# A nanobody against a Halomonas diphosphokinase, substitution by substitution

Our target is 2-amino-4-hydroxy-6-hydroxymethyldihydropteridine diphosphokinase from an unclassified Halomonas.

Target sequence: MSLVCLSLGSNVDPATHLGACFEALTRTFDAVRISRVFESEPVGCQAAVNFFNAVVAFESDWSPQALNAWTKAQEAALNPRAPRSRHAPRALDIDLLSVGDTCADFEGFTLPRQDITHYAFVLKPLAELLPNERHPRCKTPYATLFARADFSDQPLWPVAFSFRGVAISP

Starting nanobody, numbered sequentially along the chain: QVQLVESGGGLVQSGDSLRLSCTASGRLSSIEYVGWYRQAPGKRRELVADITSDGDTDYADSVKGRFTISRDNTKDTVYLQMNSLKPEDTAVYYCNAFVLRERAYYWGKGTQVTVSS

Computed backbone of the complex, before any changes:
Amino acid sequence: MSLVCLSLGSNVDPATHLGACFEALTRTFDAVRISRVFESEPVGCQAAVNFFNAVVAFESDWSPQALNAWTKAQEAALNPRAPRSRHAPRALDIDLLSVGDTCADFEGFTLPRQDITHYAFVLKPLAELLPNERHPRCKTPYATLFARADFSDQPLWPVAFSFRGVAISP
Amino acid sequence: QVQLVESGGGLVQSGDSLRLSCTASGRLSSIEYVGWYRQAPGKRRELVADITSDGDTDYADSVKGRFTISRDNTKDTVYLQMNSLKPEDTAVYYCNAFVLRERAYYWGKGTQVTVSS
Repeated sequence: MSLVCLSLGSNVDPATHLGACFEALTRTFDAVRISRVFESEPVGCQAAVNFFNAVVAFESDWSPQALNAWTKAQEAALNPRAPRSRHAPRALDIDLLSVGDTCADFEGFTLPRQDITHYAFVLKPLAELLPNERHPRCKTPYATLFARADFSDQPLWPVAFSFRGVAISP
Repeated sequence: QVQLVESGGGLVQSGDSLRLSCTASGRLSSIEYVGWYRQAPGKRRELVADITSDGDTDYADSVKGRFTISRDNTKDTVYLQMNSLKPEDTAVYYCNAFVLRERAYYWGKGTQVTVSS
């Protein structure tokens, strides 16, 4: 069993699409932990729509390849046509951030994902959910990584969000 | 971590009633959501009924009017009263709970309900 962390994002009807993702996660895995939901401004995009972001964590004995394939299947189910541009709206992005302490390159992805240290919309919810968990490579707790980071150029704020009638983000 | 134990399943005839129980290892009053789900052989797990800590309930269309969900915080138990059972209700029934303090969803191990013609 390894601790698995995922990053979720949506800028198209995020209540529906993140909700569908939480349904799929809670039906597939046990003891699924879900962060608060945050809103972020897209970087480098004029007139772009804000994203809603969350982090999810659970323990699994699935391989990194099986987990990554599962994330791509969920994306495909909600984004039936591939985006034609890098700035196209994304109904659902699911990124595999880490699988335990695994540090390796795989076909089509790398663990741990560089996004953990590069983006406030990943590190803030991750540090909130798992403050004492350590980054697989540098071994620093996520709360410490967040406290040391300068994300003043990455505006991020929590937003109200309900799942199954419960305010998981008040 | 919260543990959930389902009980009350069994073999019954069409038209019979059963009451399922989902008992939490912690205080039910600190559990924000409990849902009953069922999985028939070869089918996906589906929502049957759920209840929030403030008493709001919801039901799948296929069970409305026949099933009733309720909670008893003094016994740390959520009940599913199943009346007018049909062969189509045959499944393993699971409870699922959300604990906001832990920000986690937990599953029970399930209880079998079999309804014969």

Every structure and every change in binding here is a computed prediction, unconfirmed by measurement.

## Step 1: R103F

With R103F, the binder is expected to bind far less tightly. Look at what Arg103 does in the binder's CDR3 loop. It pairs backbone to backbone with target Ile34, hydrogen-bonds to the main chain of Ile34, Ser35 and Ile168, and rests against Ser35 and Leu129.

Phenylalanine, whose side chain cannot donate hydrogen bonds, merely grazes target Arg33 and Ile34. Binder Glu32, Arg45 and Phe98 also lose contacts, and a new hydrogen bond from binder Ser53 to the backbone of target Gly165 apparently cannot compensate. The starting design remains the running best.

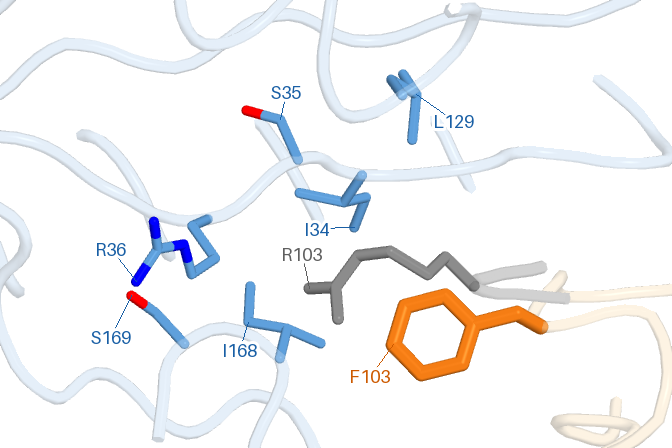
R103F near target Ile34, Ser35, Leu129 and Ile168, with the old side chain gray, the new one orange and target residues blue. Throughout, dashed lines are the polar contacts of just the one model drawn; the description keeps to bonds found in a majority of the models.

## Step 2: E32A

The predicted verdict on E32A is improved binding. This CDR1 position lies against Val166, on a target strand, both before and after. Plausibly, a small nonpolar side chain suits that hydrophobic neighbor better than a carboxylate does. We carry Ala32 forward.

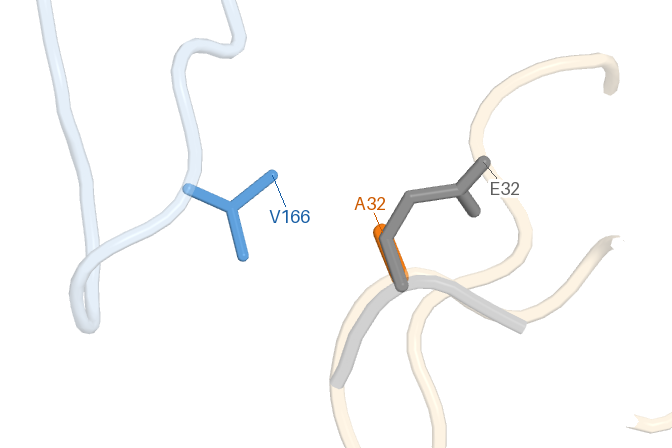
E32A beside target Val166.

## Step 3: E102W

In the E102W variant, the modelled bond with the target is far weaker than in the running best. Glu102, in CDR3, uses its backbone to hydrogen-bond to target Arg33, while tryptophan only brushes that residue. Tryptophan has the same backbone atoms, so I infer that its bulk, or the lost negative charge, shifts the loop. We keep Glu102.

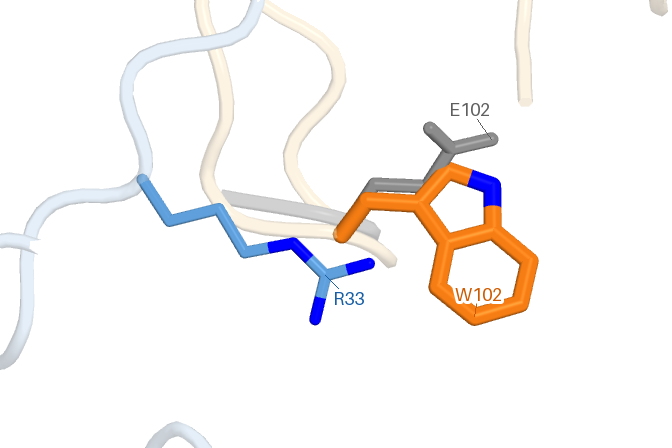
E102W beside target Arg33.

## Step 4: Y33D

Now the binder is altered by Y33D, and its predicted grip loosens sharply. Tyr33, in CDR1, leans on Arg164 in a target loop. With aspartate, the binder cannot be reliably placed on the target, so we have no new contacts to read. You might expect an acid to suit arginine, but the broad ring seems to matter more. Tyr33 stays.

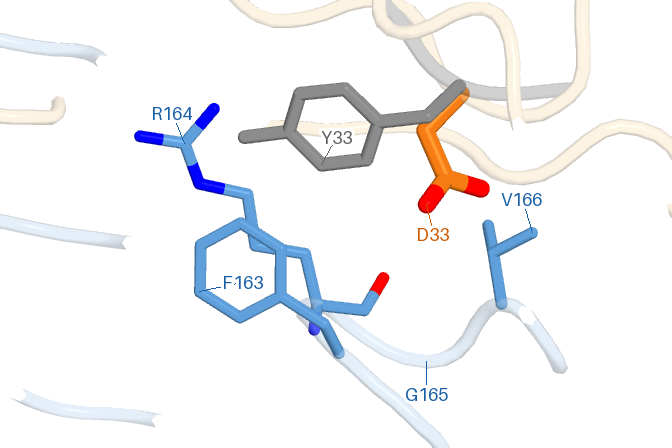
Y33D laid onto the earlier design's pose, with target Phe163, Arg164, Gly165 and Val166.

## Step 5: Y105R

The prediction is that Y105R greatly weakens binding. Tyr105, in CDR3, nestles against target Thr26, Ile34 and Phe163, while its backbone pairs with those of Ala31 and Val32. The arginine variant yields no dependable binding geometry. A flexible, charged side chain probably fits this largely nonpolar patch poorly, and we keep the tyrosine.

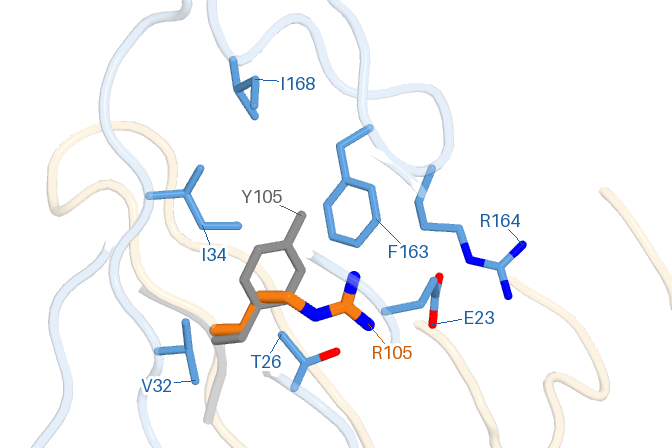
Y105R among target residues including Thr26, Val32, Ile34 and Phe163.

## Step 6: D58T

With D58T, the design likely ranks above the running best as a binder. Neither aspartate nor threonine at this CDR2 position makes a lasting contact with the target, so the contacts do not explain the gain. Thr58 joins Ala32 in the running best.

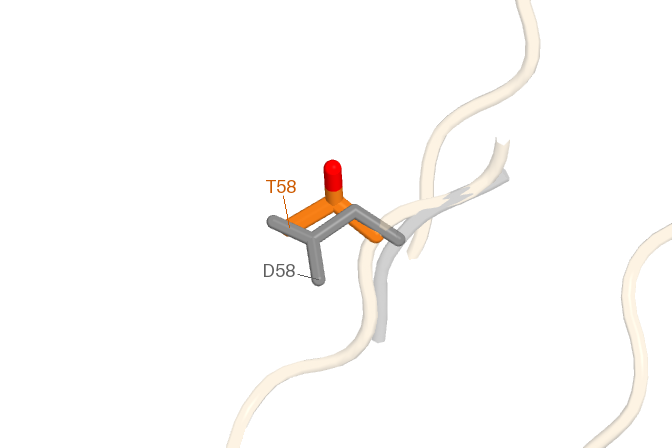
D58T, with no target residue close enough to be drawn.

## Step 7: A32D

With A32D, the binder is expected to bind less tightly. Aspartate meets target Val166 as alanine does, and the binder's framework residue Tyr37 even gains a contact with target Arg27. The likely cost is putting a carboxylate back beside a hydrophobic side chain. We stay with Ala32.

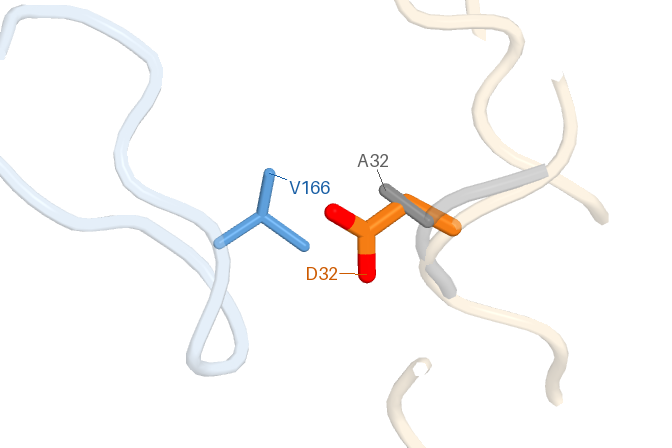
A32D beside target Val166.

## Step 8: A104W

For A104W, the computed verdict is much worse binding. Ala104, in CDR3, only skims target Val32 and Arg33. Tryptophan presses against both and against Ala31, and binder Arg103 gains contact with target Arg36.

But notice the price: backbone hydrogen bonds disappear between binder Tyr105 and target Ala31, and between binder Trp107 and target Asp30. The large ring may be levering the loop off the target strand. Ala104 stays.

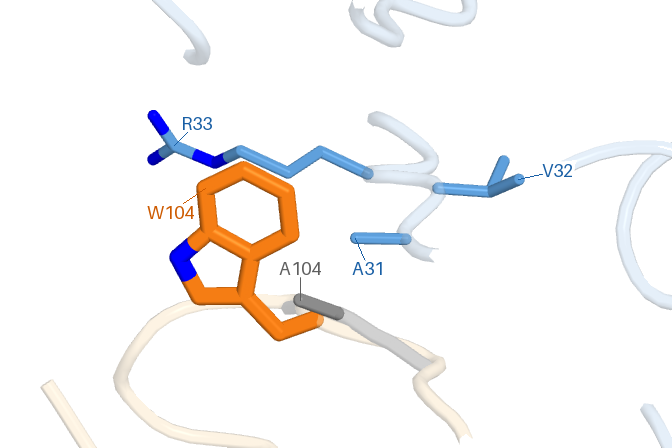
A104W alongside target Ala31, Val32 and Arg33.

## Step 9: A32P

In the A32P variant, predicted binding is stronger than in the running best. Proline keeps the contact with target Val166, and binder Tyr37 now touches target Arg27. That extra contact also appears with A32D, so it is unlikely to be the whole explanation. Perhaps proline's compact, nonpolar ring suits the valine while steadying CDR1. The running best now carries Pro32 and Thr58.

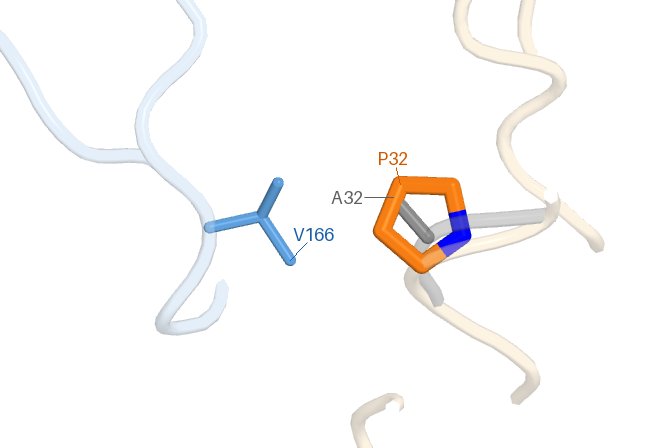
A32P beside target Val166.

## Step 10: P32V

Next the binder is altered by P32V, and its modelled grip loosens. The new valine still sits against target Val166, but binder Tyr37 loses touch with target Arg27. Being nonpolar is apparently not enough to match proline, whose shape or backbone constraint may count too. We keep Pro32.

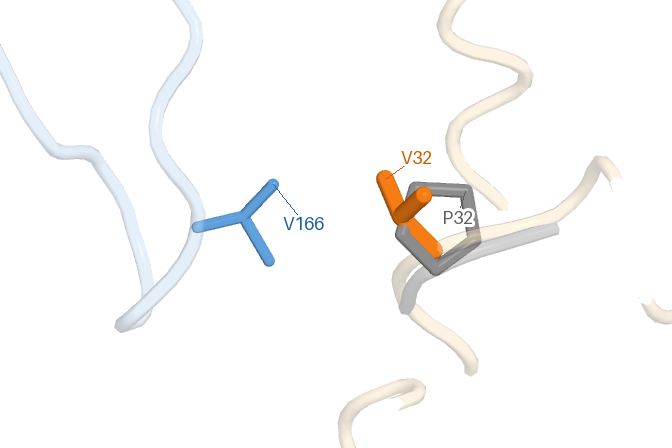
P32V beside target Val166.

## Step 11: Y105D

The expectation is that Y105D severely weakens binding. It removes the ring that lies against target Thr26, Ile34 and Phe163, and no trustworthy arrangement of the complex emerges. Both a positive and a negative replacement fare badly here, which suggests that the patch wants a large, uncharged surface. Tyr105 stays.

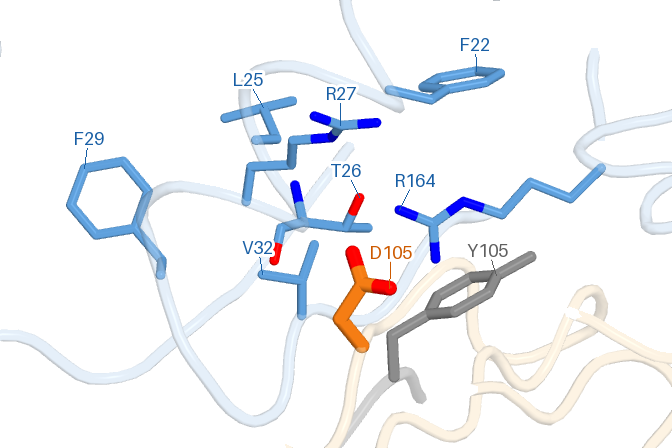
Y105D laid onto the earlier design's pose, near target Phe22, Thr26, Val32 and Arg164.

## Step 12: P32K

With P32K, the binder is predicted to rank below the running best. Lysine touches target Val166 just as proline does, so the contacts alone do not account for the drop. A long, charged, flexible chain may simply give up the advantages of a compact ring. We retain proline.

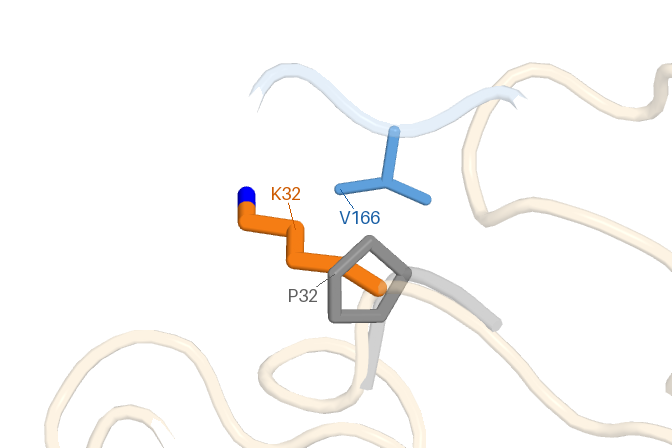
P32K beside target Val166.

## Step 13: Y106D

With Y106D, the binder is expected to bind much less tightly. Tyr106, in CDR3, rests on target Ala31, whereas the aspartate variant's placement is too uncertain to interpret. Losing the ring could be responsible, as could bringing a negative charge near target Asp30. We keep Tyr106.

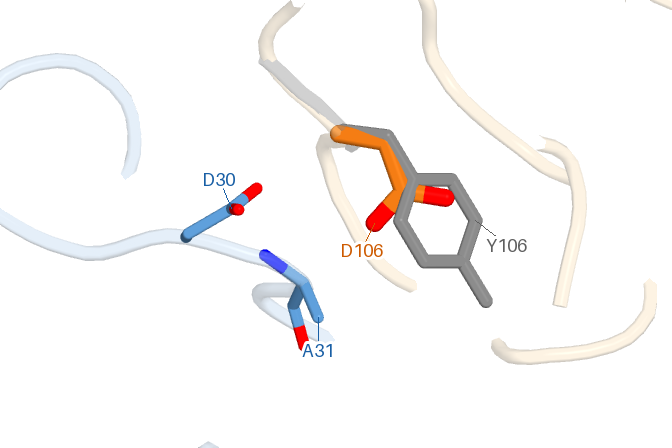
Y106D laid onto the earlier design's pose, with target Asp30 and Ala31.

## Step 14: P32L

The modelled verdict on P32L is worse binding. Leucine preserves the contact with target Val166, and binder Thr52 now reaches that valine too. More hydrophobic contact does not seem to make up for proline's compactness or rigidity. Pro32 remains.

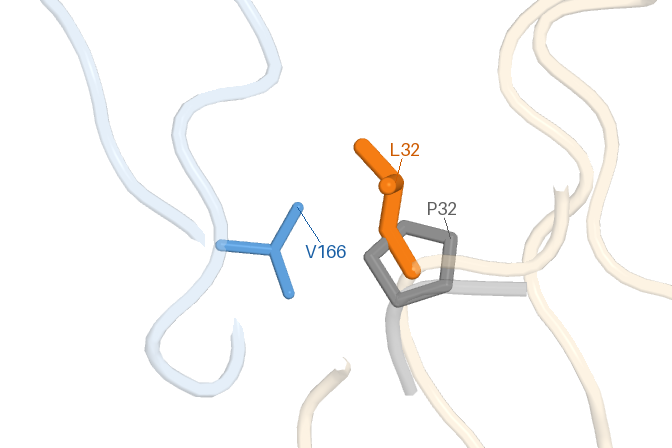
P32L beside target Val166.

## Step 15: R103V

In the R103V variant, computed binding is far weaker than in the running best. Valine makes only glancing contact with target Val32, Arg33 and Ile34. Gone are arginine's hydrogen bonds to Ile34, Ser35 and Ile168, along with its reach to Leu129. Since a small hydrophobic residue and a large one both fare badly, length combined with hydrogen-bond donors is probably what matters. Arg103 stays.

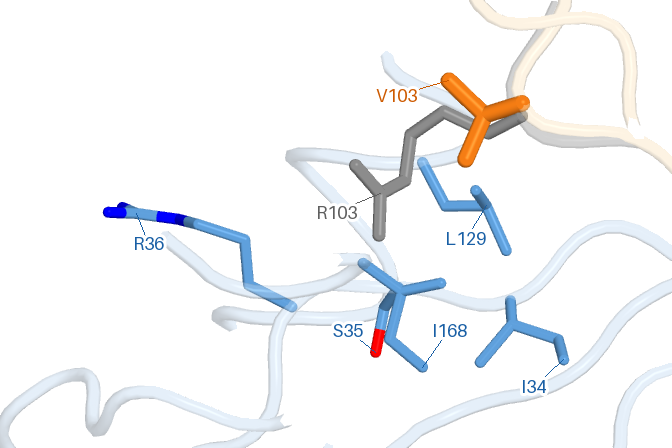
R103V near target Ile34, Ser35, Arg36, Leu129 and Ile168.

## Step 16: F98L

The prediction is that F98L leaves binding about unchanged. Phe98, in CDR3, lies across target Val166 and Ile168. Leucine holds on to Val166 alone, and binder Tyr37 loses its contact with target Arg27. A hydrophobic side chain against Val166 may be sufficient here. With no clear gain, we keep Phe98.

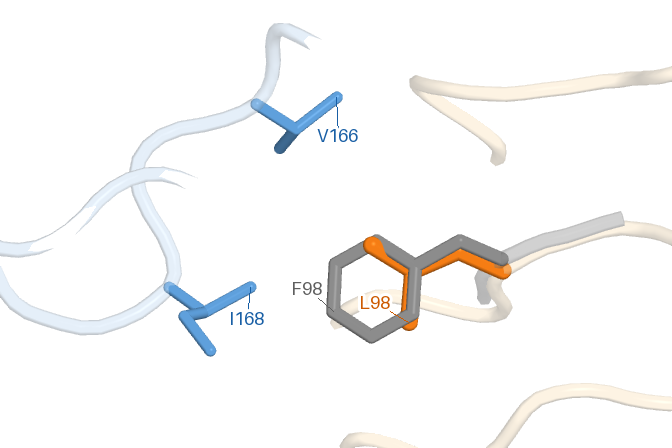
F98L beside target Val166 and Ile168.

## The final design: E32P+D58T

The best design overall carries E32P+D58T. It is predicted to bind far better than the starting nanobody, and its interface is modelled with confidence.

Final sequence: QVQLVESGGGLVQSGDSLRLSCTASGRLSSIPYVGWYRQAPGKRRELVADITSDGDTTYADSVKGRFTISRDNTKDTVYLQMNSLKPEDTAVYYCNAFVLRERAYYWGKGTQVTVSS

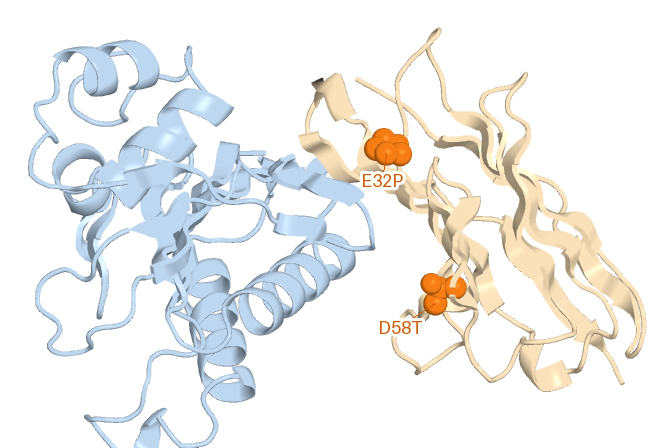
The whole final complex, with the target pale blue, the binder pale orange and the side chains changed by E32P+D58T as orange spheres.

## What this target wants from a binder

The predictions favor a CDR3 that runs along the target strand from Ala31 to Ile34 and pairs with its backbone. They favor arginine at binder position 103 to reach the target's main chain, tyrosine at 105 against target Thr26, Ile34 and Phe163, and tyrosine at 106 over target Ala31. Binder Glu102 and a small Ala104 appear to keep this stretch seated.

Nearby, target Arg164 is met by the ring of binder Tyr33 and by hydrogen bonds from binder Tyr37 and Asn96. The framework adds hydrogen bonds from Arg45 to target Arg27, and from Trp107 to target Thr26 and Asp30. Of these binder residues, only Tyr33 is tested by substitution.

Around target Val166, the predictions favor nonpolar partners. Proline does best of the residues tried at binder position 32, and phenylalanine and leucine serve about equally at 98. They also favor threonine over aspartate at 58, without any steady target contact.

What they disfavor is charge at binder positions 32 and 105, aspartate in place of the rings at 33 and 106, hydrophobic replacements for Arg103, and tryptophan at 102 or 104. In these models, extra side-chain contact looks like a poor trade for the backbone hydrogen bonds along the target strand.